# Nanobody mutations at a mixed acidic and hydrophobic site on a glutamine amidotransferase

A surface that sets carboxylates beside exposed aliphatic side chains poses a double problem: a binder must cover the nonpolar groups without stripping water from charges it cannot pair. The site studied here, on a glutamine amidotransferase from the Terrabacteria group, offered such a mixture across its strands and loops. All structures and outcomes were computed, so they are forecasts of binding rather than measurements.

Target sequence: MKPIIGVIPLWDDEKESIWMLPDYMNVLEDNNAIPIMFPLSTDKTNLDRCYDMVDGILFTGGHDINPKLYNQEKKEVCGVQCDKRDEMESYLFKKAIKDDKPILGICRGIQLFNALLGGTLYQDLPTEHSSEIKHTMIKPYNRGIHSVDILKSTPLYKIIDVDKLSVNSYHHQAIKDLAPSLVANAISEDGLIEAISMPNKKFVMAVQWHPEFLWKNSKENNLIIAEFIKYATK

Starting nanobody: QVQLQESGGGLVQPGGSLRLSCAASGSDFEEYVFGWYRQPPGKQREWVATIGIGGFTNYADSVKGRFAISRDNAKNTVYLQMNDLKPEDTAVYYCNAISATDSSWGQGTQVTVSS

Folding the sequences together gives this model.
Amino acid sequence: MKPIIGVIPLWDDEKESIWMLPDYMNVLEDNNAIPIMFPLSTDKTNLDRCYDMVDGILFTGGHDINPKLYNQEKKEVCGVQCDKRDEMESYLFKKAIKDDKPILGICRGIQLFNALLGGTLYQDLPTEHSSEIKHTMIKPYNRGIHSVDILKSTPLYKIIDVDKLSVNSYHHQAIKDLAPSLVANAISEDGLIEAISMPNKKFVMAVQWHPEFLWKNSKENNLIIAEFIKYATK
Amino acid sequence: QVQLQESGGGLVQPGGSLRLSCAASGSDFEEYVFGWYRQPPGKQREWVATIGIGGFTNYADSVKGRFAISRDNAKNTVYLQMNDLKPEDTAVYYCNAISATDSSWGQGTQVTVSS
Repeated sequence: MKPIIGVIPLWDDEKESIWMLPDYMNVLEDNNAIPIMFPLSTDKTNLDRCYDMVDGILFTGGHDINPKLYNQEKKEVCGVQCDKRDEMESYLFKKAIKDDKPILGICRGIQLFNALLGGTLYQDLPTEHSSEIKHTMIKPYNRGIHSVDILKSTPLYKIIDVDKLSVNSYHHQAIKDLAPSLVANAISEDGLIEAISMPNKKFVMAVQWHPEFLWKNSKENNLIIAEFIKYATK
Repeated sequence: QVQLQESGGGLVQPGGSLRLSCAASGSDFEEYVFGWYRQPPGKQREWVATIGIGGFTNYADSVKGRFAISRDNAKNTVYLQMNDLKPEDTAVYYCNAISATDSSWGQGTQVTVSS
């Protein structure tokens, strides 16, 4: 039976609207899952009902995370937050970890997982981690722009079976201090942690790049999604 | 879990050189990505250099051409050769090691560049 994957909605501040990038949904459907979008809601009763309907959760990209979630003051270089997303996703994440429900984080998602588990973030890479590697690329996003080392003996290495992967990049924040309960799976050539997993769970993984723009032409990026769906399948 | 011990810091005049060492113990050294970071007075910790498992190196723009990171797998030691030092390089320098099972920091070594 195809698993149902709950997908965290995007928020557009200007249009005051919930929206979704098609490839978050398409990559799941192409891997034999049924994607459904959660409401953007902080009502825990409603969230519990939606949570119980899904076999796994995909945490999408989006707004910068509120620095208070990792015990820091907001710097001027930190972008705009979405408080509803922070609250909703914090609730769903905590519930999923407790229940051992499969979850995958993309971009914002890796940052959120780290922050909620006690790690910290760089609030702006150009000012806090200056490097010749560009982490905010220009379109098109369906191409690699820098490399990450895939660490041996990690779940990611077992999934994609390569020592190095060329990835896209569209983020100005990144993991600074890794949460103690997480392990690094991939590291950029300028030392940023770009993939993580949580040991002793069915599937808790996150990546800093955007496999949802790469999967059509990248076997390795598709395998990440396929493995997530595998663990969401009963 | 790897234990990291930095050494080689000190006081040096502008234009001078220092070599920092980071001795690693308790783990498979060759499975780690190593980095040097520094914390200048009154500032947050900033990245300096990374050396990957395969030995490829990358550097922050502010030190490129002046600093060199290296690793000696036989001695379980990572080095940071710092040349043409400037007052702006004054900081506590930290070694960092990351593997599939471990993320560790040393306690730091002070580098002061002053005339």

Numbering runs sequentially along each chain, without an antibody scheme, and every residue mentioned above position 115 belongs to the target. At the start, the nanobody's V33 and I98 lay against target I187, while T50 and N58 met the loop from E189 to G191. Framework residues W47, D61 and K64 engaged the stretch from H129 to E132. Each step mutated the incumbent, the best design so far, and was compared with it.

## The CDR2 and CDR3 contact surfaces

The first step combined I53T/F56L/A100F. In CDR2, I53 had grazed target D149 and L151, and F56 had grazed K164, while A100 in CDR3 had rested on S153. The variant ranked far worse and could not be placed on the target with confidence. A phenyl ring may have been too bulky at position 100, but the three mutations could not be separated.

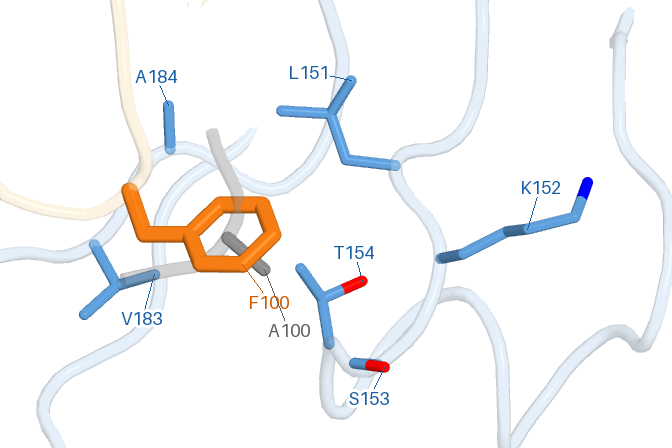
A100F near target L151, S153 and A184, with the old side chain gray, the new one orange and target residues blue. Throughout, dashed lines are the polar contacts of just the one model drawn; the description keeps to bonds found in a majority of the models.

T50G/S99R altered a CDR2 threonine that lay against target G191 and a CDR3 serine that only brushed L151 and A184. The calculation strongly disfavored the pair, and no reliable binding mode emerged. Glycine removed a packing side chain and arginine brought charge toward nonpolar groups, either of which could have been costly.

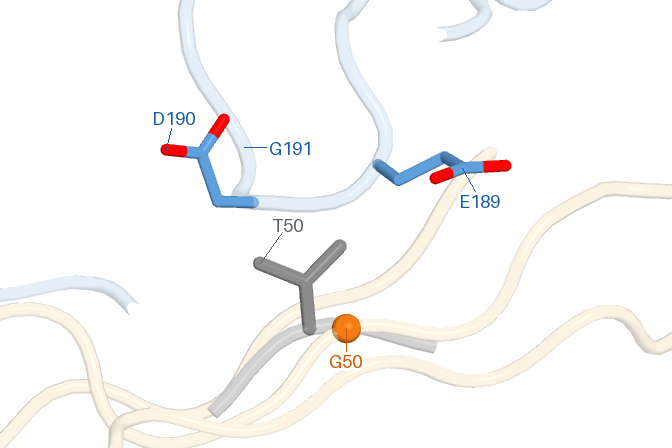
T50G beside target E189, D190 and G191.

N58R was then tried alone, replacing a CDR2 amide that had packed against the target's acidic E189 and D190. It ranked worse, with an uncertain placement. Opposite charges evidently did not suffice, perhaps because the long side chain lacked room.

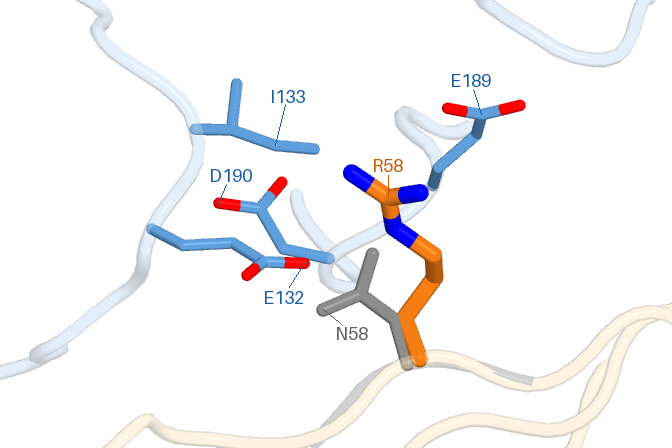
N58R with target E132, I133, E189 and D190.

N58S/S99L/A100N changed the same asparagine, along with the CDR3 residues that skimmed target L151 and A184 and rested on S153. This combination was heavily disfavored. With no trustworthy model of the complex, the loss could not be traced, and it said little about serine at position 58 by itself.

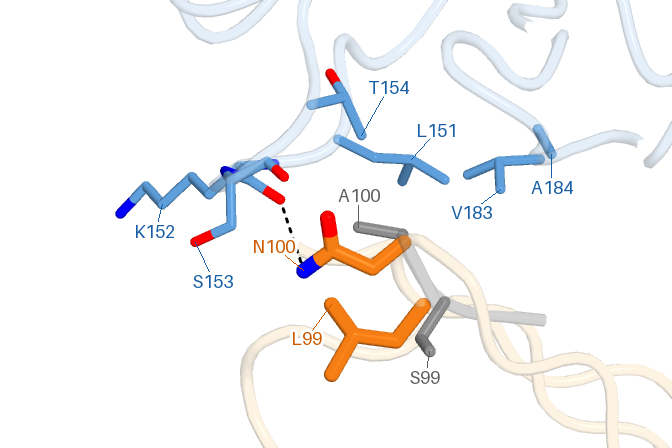
S99L and A100N near target L151, S153, V183 and A184.

I98R put a charged side chain in place of the CDR3 isoleucine that covered target I187 and I193. The design ranked far worse and had no dependable pose. In this background, the interface may have relied too heavily on that hydrophobic contact to tolerate its disturbance.

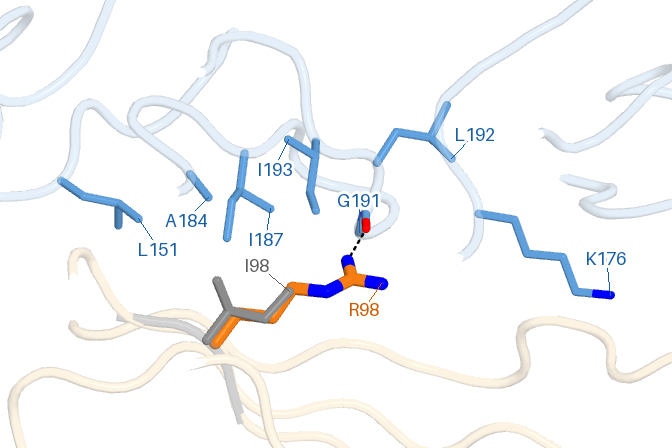
I98R among target L151, A184, I187 and I193.

N58R/S99V/S103L revisited the asparagine beside target E189 and D190 and the serine near L151 and A184, and also changed S103, which had no persistent contact. The calculation strongly disfavored it, again leaving the placement unresolved. Arginine at 58 had already fared poorly alone, and the two hydrophobic additions did not rescue it.

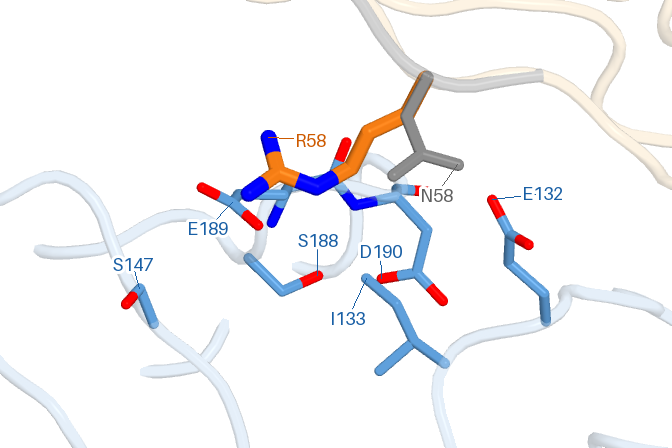
N58R near target E132, E189 and D190, with the variant superimposed on the earlier design's pose.

## CDR2 along the acidic loop and neighboring strands

N58F exchanged the amide lying on target E189 and D190 for an aromatic ring. It ranked worse, and the complex was not confidently modelled. The ring may have crowded the loop or shielded its carboxylates from water without offering a polar partner.

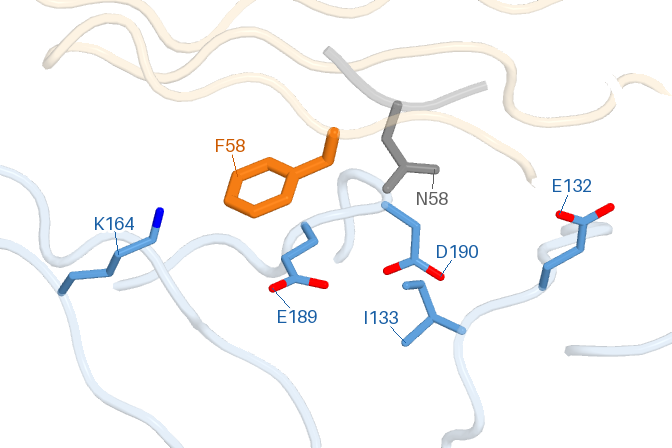
N58F with target E132, I133, E189 and D190.

N58A trimmed that same side chain, next to target E189 and D190, to a methyl group. The design ranked far better and became the incumbent. A58 packed on D190, T50 now reached D190 too, and D61 gained a hydrogen bond between its backbone and that of target S130. A small nonpolar residue probably let the surfaces settle closer, consistent with the results for arginine and phenylalanine. Serine was also small, but had been tried only alongside CDR3 mutations.

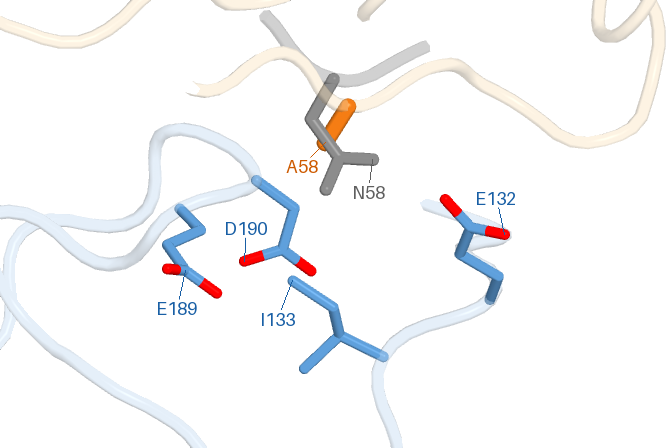
N58A with target E132, I133, E189 and D190.

I53L/F56T came next. In the incumbent, I53 made only glancing contact with target D149 and L151, and F56 lay on E189. The pair was favored by the calculation and carried forward. L53 packed on both D149 and L151 and hydrogen-bonded to D149 through its backbone, while T56 kept the E189 contact and added a hydrogen bond to K164. Leucine's different branching may have eased the fit, and a hydroxyl plausibly suited the charged surroundings better than a phenyl ring, although neither mutation was tested alone.

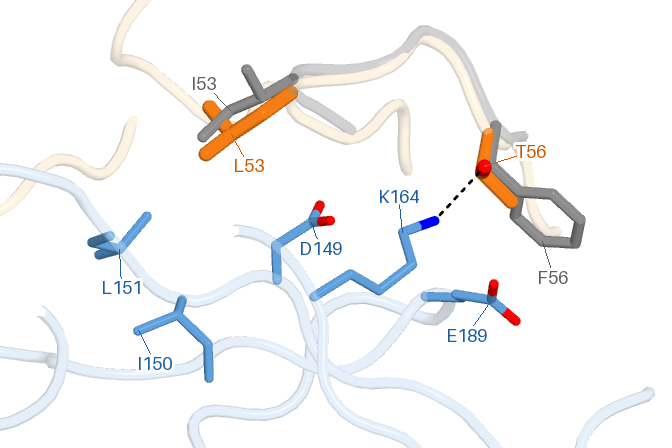
I53L and F56T beside target D149, L151, K164 and E189.

## CDR3 and its neighbors around the aliphatic patch

S99D introduced a carboxylate where serine had lightly touched target L151 and A184. It ranked worse than the incumbent. D99 touched the same residues just as lightly, but T50 lost its packing on E189 and T56 its hydrogen bond to K164. An unpaired charge near nonpolar groups may have shifted the nanobody enough to disturb CDR2.

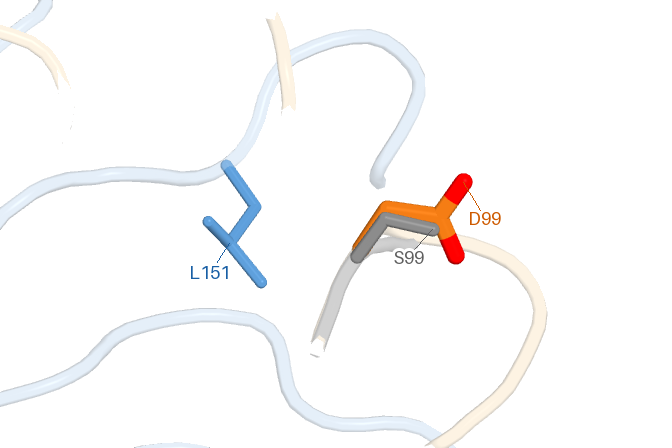
S99D next to target L151.

G54Q/I98R/S103N changed two residues without persistent contacts, together with the isoleucine on target I187 and I193. The calculation favored this variant, which became the incumbent. R98 still packed on both isoleucines, presumably through its methylene groups. Q54 skimmed D149, D163 and K164, and N103 made no lasting contact.

Elsewhere, A58 gained packing on E189, Y59 formed a backbone-to-backbone hydrogen bond with E132, and D61 formed a salt bridge with K134, while A100 left S153. I98R alone had been strongly disfavored in the starting design, so the remodelled CDR2 or the accompanying mutations may have made it tolerable. The gain could not be assigned to the arginine.

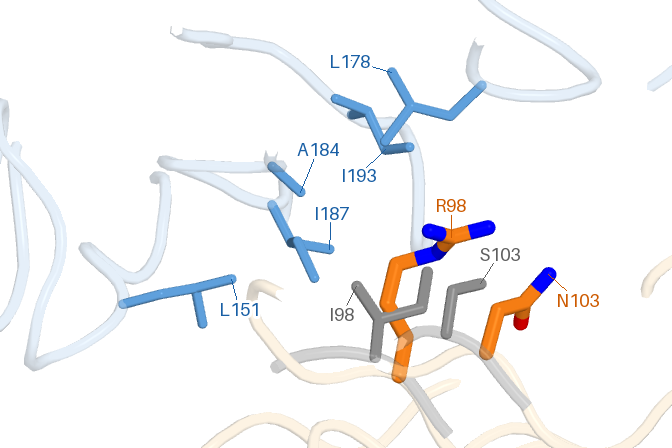
I98R and S103N, shown with target L151, A184, I187 and I193.

Q54V/T56W/Y59R returned to CDR2. Q54 had skimmed target D149, D163 and K164, T56 had bonded to K164 and packed on E189, and the backbone of Y59 had hydrogen-bonded to E132. The variant ranked far worse. V54 grazed only D149, and W56 lay on K164 and E189 without the hydrogen bond. R59 formed a salt bridge with E132 but lost the backbone-to-backbone pairing. D61 gained packing on S130 and lost its bridge to K134, and both T50 and A58 left E189. The new ion pair apparently could not offset these losses, to which the bulky tryptophan may have contributed.

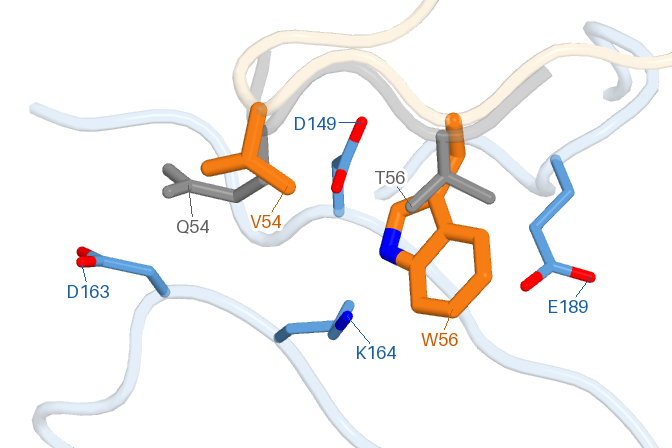
Q54V and T56W near target D149, D163, K164 and E189.

D28G/R98Y replaced a CDR1 aspartate with no persistent contact and the arginine lying on target I187 and I193. The pair was strongly disfavored. G28 remained out of contact, and Y98 covered the same isoleucines. R45 gained a salt bridge with D177, and D61 and A100 packed on S130 and S153, respectively. However, T50 and A58 lost E189, and Y59 lost its backbone pairing with E132. The rigid ring may have tilted the nanobody, although glycine could also have loosened CDR1.

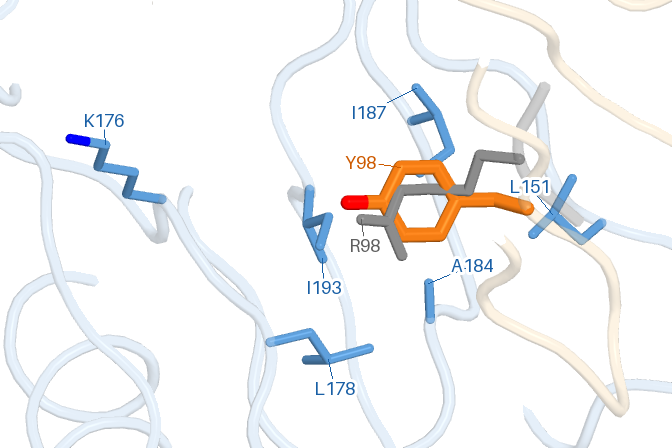
R98Y among target L151, A184, I187 and I193.

L53Y/T101F placed aromatic rings at a leucine that packed on and backbone-bonded to target D149, and at a CDR3 threonine without a stable contact. This design ranked far worse. Y53 lay on D149 and L151 but lacked the hydrogen bond, F101 reached S153, and A100 lost its packing on L151. The rings seemed to add contact at the expense of the existing fit, with their separate shares unknown.

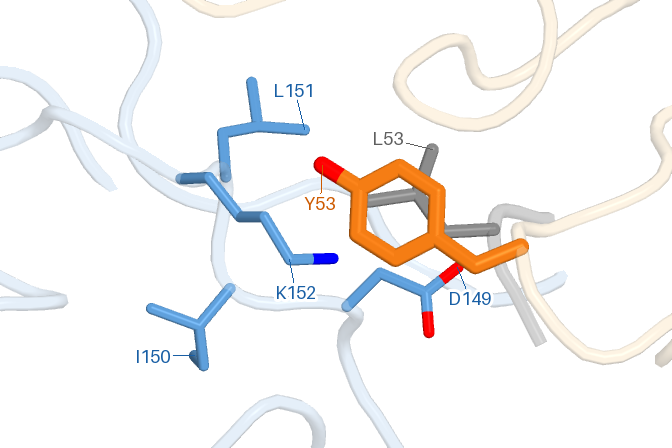
L53Y beside target D149, I150, L151 and K152.

V33L lengthened the CDR1 side chain that rested on target I187. The calculation disfavored it. L33 still packed on I187, and the contacts offered no clear explanation for the decline.

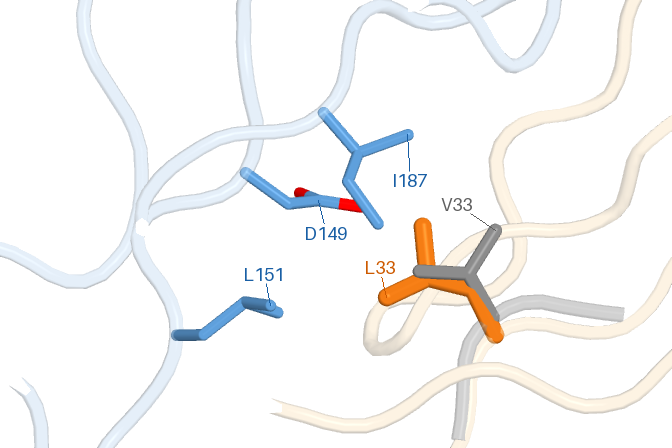
V33L with target D149, L151 and I187.

## The interface as a whole

The best design carried I53L/G54Q/F56T/N58A/I98R/S103N. It ranked far better than the start, and its predicted interface was confident.

Final nanobody: QVQLQESGGGLVQPGGSLRLSCAASGSDFEEYVFGWYRQPPGKQREWVATIGLQGTTAYADSVKGRFAISRDNAKNTVYLQMNDLKPEDTAVYYCNARSATDNSWGQGTQVTVSS

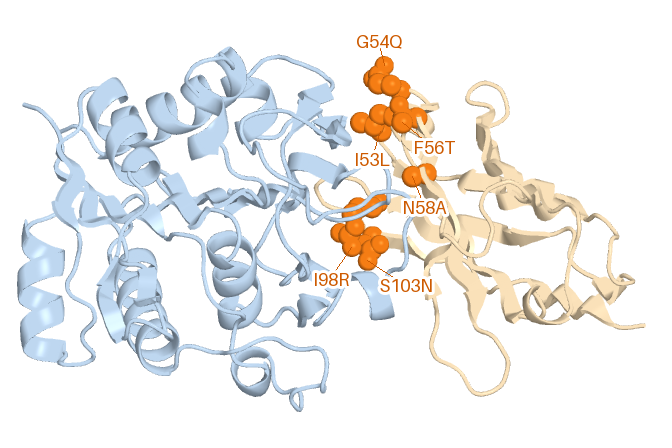
The final complex, with the target pale blue, the nanobody pale orange and side chains that differ from the start as orange spheres.

The predictions favored a close fit against the target's loop from E189 to G191, with threonine at nanobody position 50 and, most clearly, alanine at 58. Leucine at 53 and threonine at 56 were favored together, supplying hydrogen bonds to D149 and K164. On the aliphatic patch, valine was preferred to leucine at 33, and A100 packed on L151 and paired backbones with A184. Position 98 covered I187 and I193 with isoleucine or, in the later background, arginine. W47, Y59, D61 and K64 held the target's stretch from H129 to K134 through aromatic packing, backbone hydrogen bonds and salt bridges.

The calculation disfavored large side chains at 58, aspartate at 99, and combinations that introduced aromatic rings at 53, 56, 98, 100 or 101. Overall, it favored compact CDR2 side chains that preserved the packing on E189 and the backbone hydrogen bonds over added bulk or charge complementarity alone.